Q: How can a binder grip a surface that mixes arginines, acidic side chains and exposed hydrophobic groups? The target is a response regulator transcription factor from a Chloroflexota bacterium, possibly just one domain, and the binder is a nanobody.

Target: MPQANYLLVSQNDALGQVLGHALNARWANLSTAQNSDEAFRYLERDQVEAIFVDARDVSECKPLRSRWRGPIVLLFNGDTKSAALRGYQIGADLALAIPCDSRELVARVRALTRRIALQPS

Starting nanobody: QVQLVESGGGLVQAGGSLRLSCAASGYTFGIAVMGWFRQAPGKEREGVAAMFLGDGETLYADSVKGRFTISRDKGKNTVYLQMDSLKPEDTATYYCAALRLERGYGLSRHWGQGTQVTVSS

A: It must pair charges and cover nonpolar surface without stranding polar groups. Every structure and binding verdict here comes from modeling, not measurement.

Numbering is sequential along each chain, with no antibody scheme. Initially, the binder's CDR2 faces the target helix carrying Arg110 and Arg114, its framework meets target Leu118 to Pro120, and CDR3 spans target residues 43–49, Arg69 and Ile116. Each design is compared with the parent sequence, the best so far.

Q: What do F52N in CDR2 and R103P in CDR3 do?

A: Predicted binding is sharply reduced. Binder Phe52 rests against target Arg110, Thr113 and Arg114, and binder Arg103 lies along target Glu44 to Gln47. Asparagine offers less surface and proline restricts the backbone, but the variant has no reliable placement to show which matters.

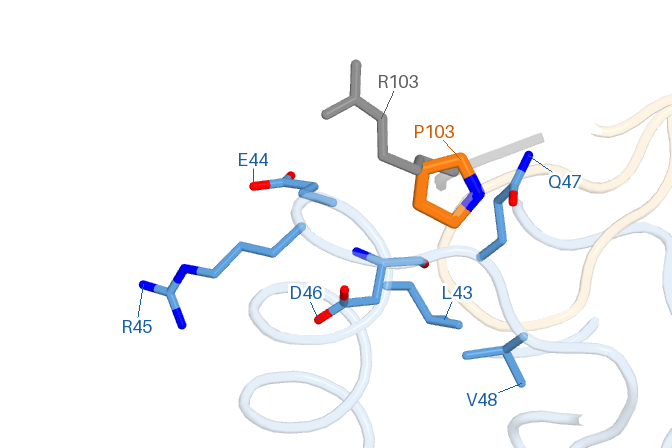
R103P overlaid on the parent's pose near target Leu43 to Val48, with the old side chain gray, the new orange and the target blue. Each close-up shows one of several predicted models, with close polar atoms joined by dashes; the discussion ignores those that don't recur across predictions.

Q: And L59T in CDR2 with Y105D in CDR3?

A: They leave predicted binding greatly reduced, with no dependable pose. Binder Leu59 covers target Arg114 and Leu118, while binder Tyr105 leans on target Arg69 and bonds with it backbone to backbone. Smaller, polar replacements plausibly sacrifice that packing.

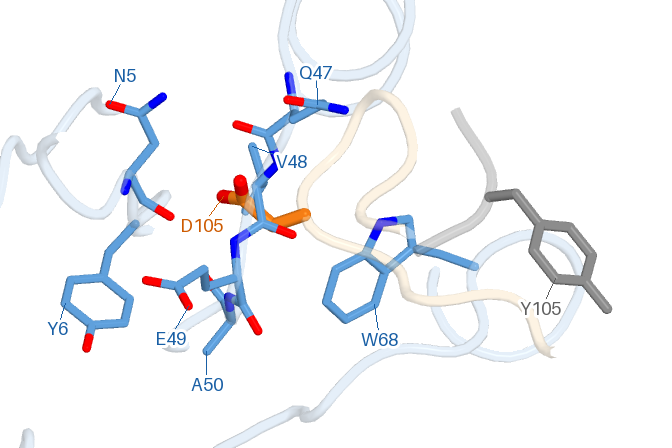
Y105D overlaid on the parent's pose near target Gln47, Glu49 and Trp68.

Q: What about F52Y with L107F in CDR3?

A: Predicted binding is heavily reduced, and the complex is uncertain. The mutations add a hydroxyl to the ring facing the target's arginines and enlarge the leucine touching target Ile116. Crowding is possible, though unconfirmed.

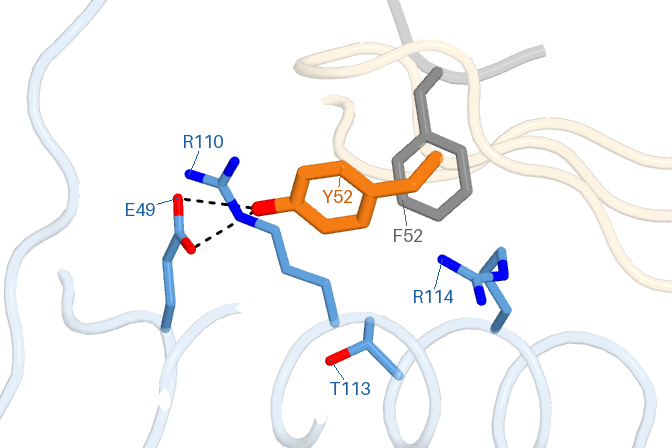
F52Y beside target Arg110, Thr113 and Arg114.

Q: How do Y105R, G106T and R109K fare, all in CDR3?

A: Predicted binding is far reduced, without a trustworthy pose. In the parent, binder Gly106 grazes target Trp68 to Gly70, and binder Arg109 hydrogen-bonds to the backbone of target Ile116 and Gln119. Lysine keeps the charge but has fewer donors, threonine limits flexibility, and Arg105 could repel target Arg69.

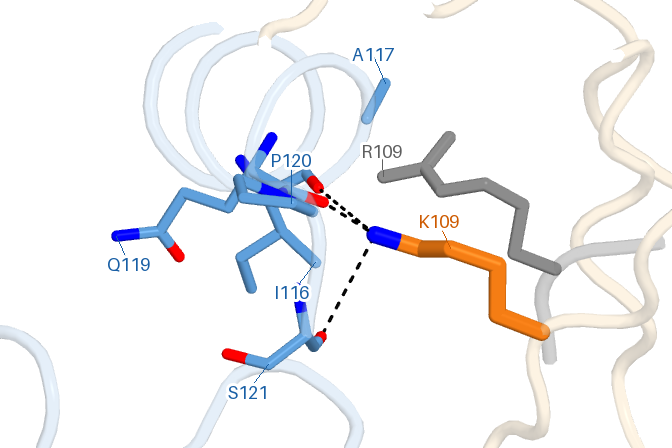
R109K near target Ile116, Ala117 and Gln119.

Q: What follows from G30M in CDR1 with Y105F and L107E?

A: Again predicted binding is strongly reduced, and no placement is convincing. Binder Gly30 only brushes target Gln47, and position 105 keeps its ring. Glutamate replaces a hydrophobic partner of target Ile116, which may be costly. The starting sequence remains the parent.

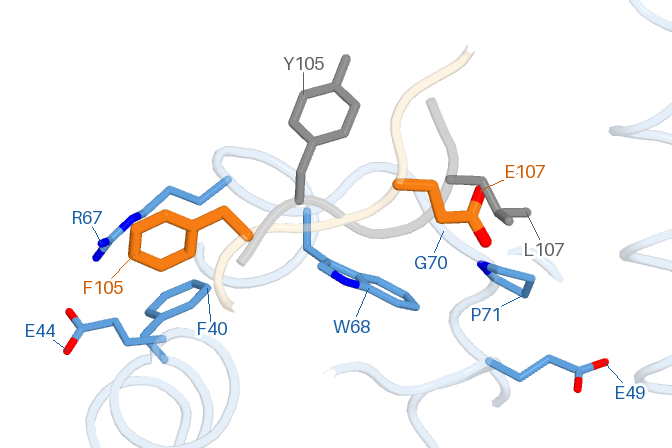
Y105F and L107E with target Glu49, Trp68, Gly70 and Pro71.

Q: What happens with A32K in CDR1 and R103I?

A: Predicted binding is improved. Binder Ala32 has no persistent partner, whereas Lys32 forms a salt bridge with target Glu49. Ile103 follows the same target stretch as the arginine, suggesting that this contact needs no positive charge. Binder Val33 also gains target Ala117, and binder Leu107 gains target Pro71. Neither mutation can be credited alone, and both enter the parent sequence.

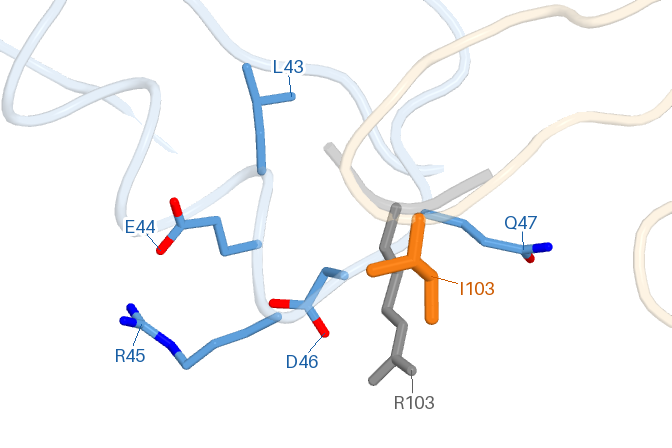
R103I alongside target Leu43 to Gln47.

Q: And F52E with S108R and R109H in CDR3?

A: This combination gives improved predicted binding. Binder Glu52 still lies against target Arg110 and Arg114 but now pairs with their charges, while binder Glu57 gives up its salt bridges to them. His109 touches target Ala117 and hydrogen-bonds to Ser121 and the backbone of Ala117 and Gln119. Position 108 has no lasting contact before or after.

Binder Phe37, Ala50 and Leu59 add packing against target Ala117, Leu118 and Arg115 respectively, although binder Trp111 leaves target Pro120. All three mutations pass into the parent sequence.

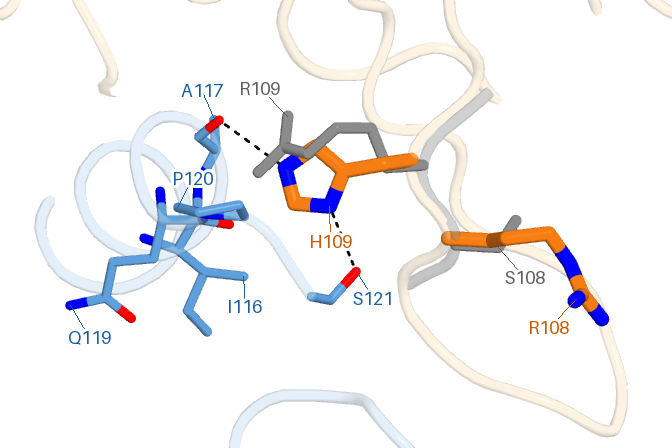
R109H and S108R with target Ile116, Ala117 and Gln119 to Ser121.

Q: What about K32H, E52Y and, in CDR3, L101P?

A: Predicted binding is severely reduced, with no credible pose. Mostly neutral histidine and uncharged tyrosine are poor substitutes for the salt-bridging Lys32 and Glu52. Proline also replaces a leucine that lies against target Gln47 to Glu49 and bonds to Gln47 through its own backbone.

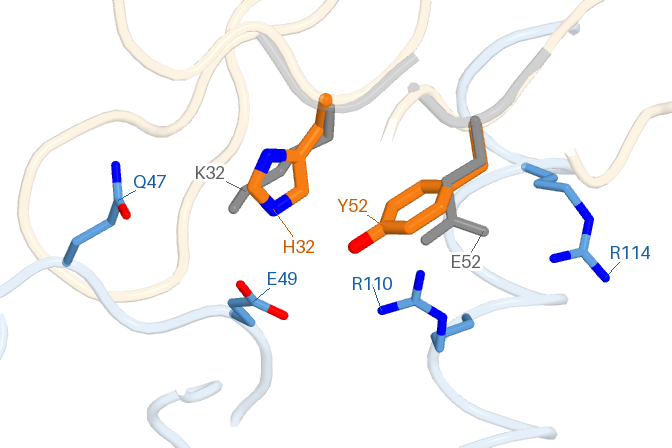
E52Y and K32H overlaid on the parent's pose near target Glu49, Arg110 and Arg114.

Q: How does L101Q with L107M compare?

A: Predicted binding is reduced. Binder Gln101 keeps the bond to target Gln47 but trades packing on target Val48 for a hydrogen bond to its backbone. Met107 retains a backbone bond with target Arg69 and reaches Glu49, yet loses Pro71 and Ile116. Binder Glu52 also loses its salt bridges. Leucine seems better suited to these nonpolar patches.

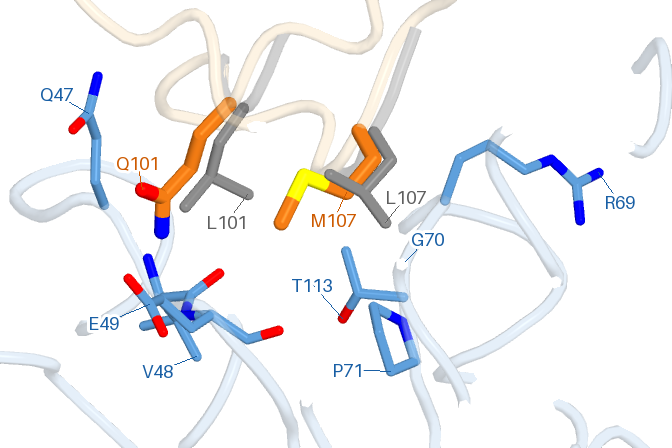
L107M and L101Q with target Gln47 to Glu49 and Arg69 to Pro71.

Q: What do E52L and I103R do?

A: Here predicted binding is greatly reduced. Binder Leu52 still touches target Arg110 and Arg114 but cannot pair with their charges, and binder Glu57 resumes that role. Arg103 meets target Arg45 to Gln47, just as isoleucine does. Binder Phe37 loses target Ala117, and binder Leu59 loses target Arg115. These shifts do not fully explain so large a drop.

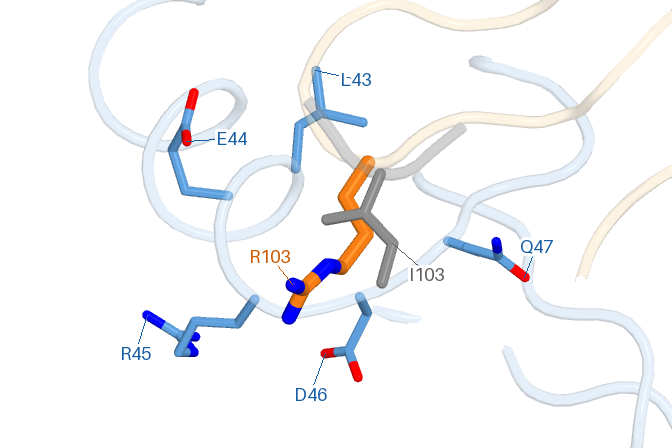
I103R next to target Leu43 to Gln47.

Q: And L101P with H109R?

A: The result is reduced predicted binding. Binder Pro101, lacking a backbone NH, loses the bond to target Gln47, along with contact with Val48. Arg109 bonds to the backbone of target Ile116, Ala117 and Gln119 but misses Ser121. Binder Leu99 and Leu107 both leave target Ile116, and binder Glu52 loses its bridge to target Arg114.

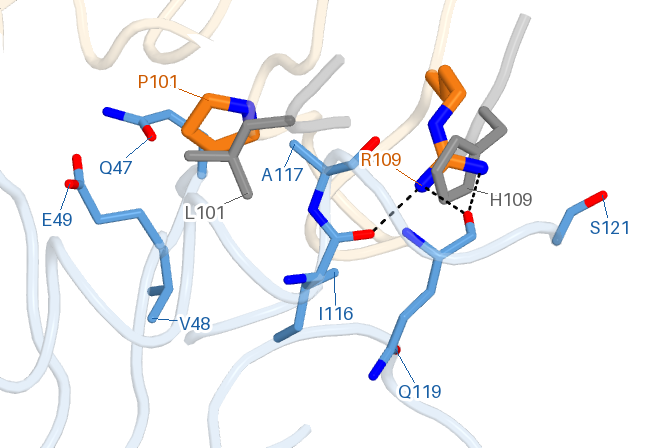
H109R and L101P with target Gln47 to Glu49, Ala117, Gln119 and Ser121.

Q: What if E52Q accompanies I103R?

A: Predicted binding is reduced, and the nanobody sits differently. Binder Gln52 leaves the target's arginines to hydrogen-bond with target Tyr88 and the backbone of Ala95. Position 103 moves from target Arg45 to Gln47 into marginal contact with Arg115 and Gln119. The acid may help hold the pose, though it stays in place with Leu52.

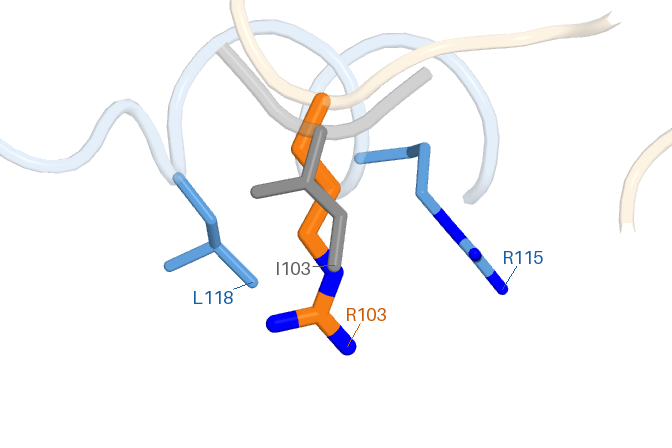
I103R near target Arg115 and Leu118, with the old binder laid onto the new pose.

Q: What comes of G54L and D55Y in CDR2, plus Y105F?

A: Together they bring reduced predicted binding. Binder position 54 swaps a glancing contact with target Arg110 for one with Met1. Tyr55 rests on target Arg110 without the aspartate's salt bridge, and binder Glu57 replaces Glu52 in bridging target Arg114. Phe105 preserves the contacts with target Arg69, so CDR2 is the likelier cause.

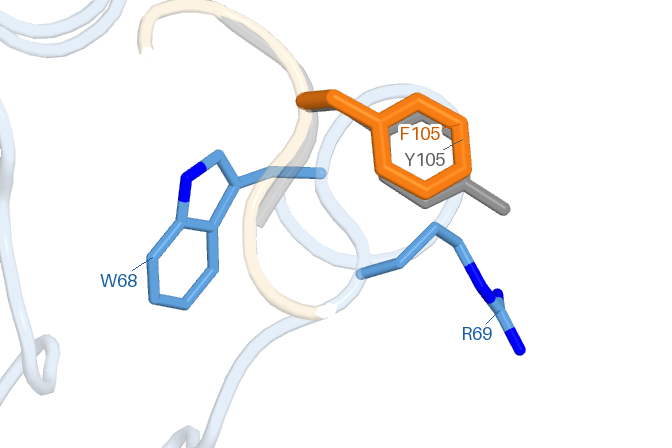
Y105F beside target Trp68 and Arg69.

Q: How about G106T with H109L?

A: Predicted binding is drastically reduced, and the pose is unresolved. Leucine's side chain cannot make histidine's hydrogen bonds to the target's tail. Threonine may also strain CDR3 near target Trp68 to Gly70, but it never appears alone.

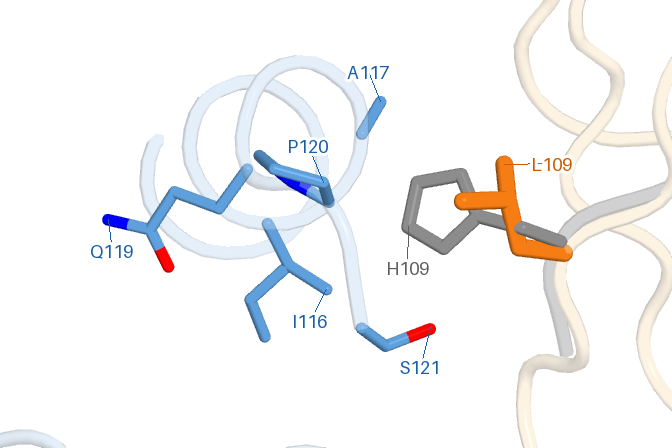
H109L overlaid on the parent's pose near target Ala117, Gln119 and Ser121.

Q: And D55Q with I103N?

A: Predicted binding is reduced. Binder Gln55 only skims target Arg110, where aspartate forms a salt bridge. Asn103 keeps target Gln47 but loses Arg45 and Asp46, and binder Glu52 loses its bridge to target Arg114. Both lost charge and lost packing probably contribute.

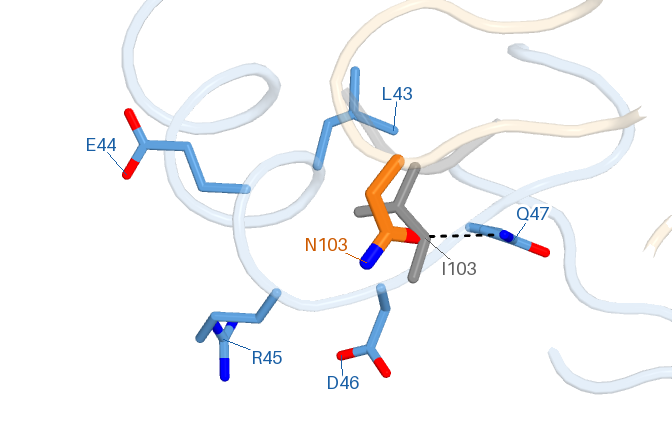
I103N near target Leu43 to Gln47.

Q: Which design is best overall?

A: The one carrying A32K, F52E, R103I, S108R and R109H. Its predicted binding is greatly improved over the start, and its interface is modeled with confidence.

Final nanobody: QVQLVESGGGLVQAGGSLRLSCAASGYTFGIKVMGWFRQAPGKEREGVAAMELGDGETLYADSVKGRFTISRDKGKNTVYLQMDSLKPEDTATYYCAALRLEIGYGLRHHWGQGTQVTVSS

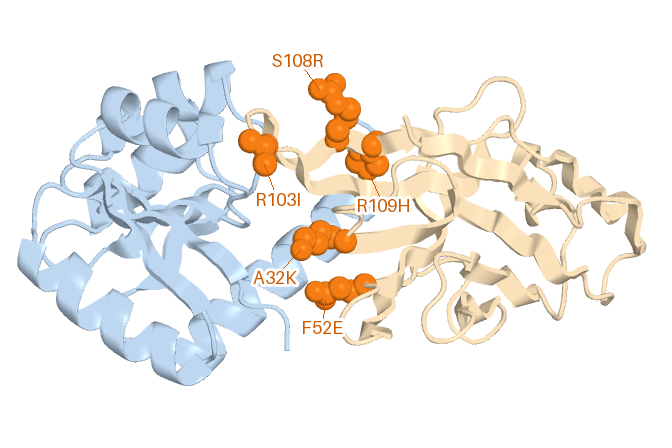
The final complex, with the target pale blue, the binder pale orange and side chains that differ from the start as orange spheres.

Q: What does this target want from a binder?

A: The predictions favor matched charges around a hydrophobic center, though mutations always come in groups, so individual preferences are inferences. Acids at binder positions 52 and 55 suit target Arg110 and Arg114, and lysine at 32 suits target Glu49. Binder Val33, Phe37, Ala50, Leu59 and Leu99 cover the target stretch from Arg114 to Pro120.

In CDR3, they favor leucines at 101 and 107, isoleucine at 103, an aromatic ring at 105 and hydrogen-bonding histidine at 109. Binder Gly104, Tyr105 and Leu107 add backbone bonds with target Leu43 or Arg69. They argue against neutralizing the acids at 52 and 55, putting proline at 101 or 103, enlarging Gly106, or making the contacting leucines polar.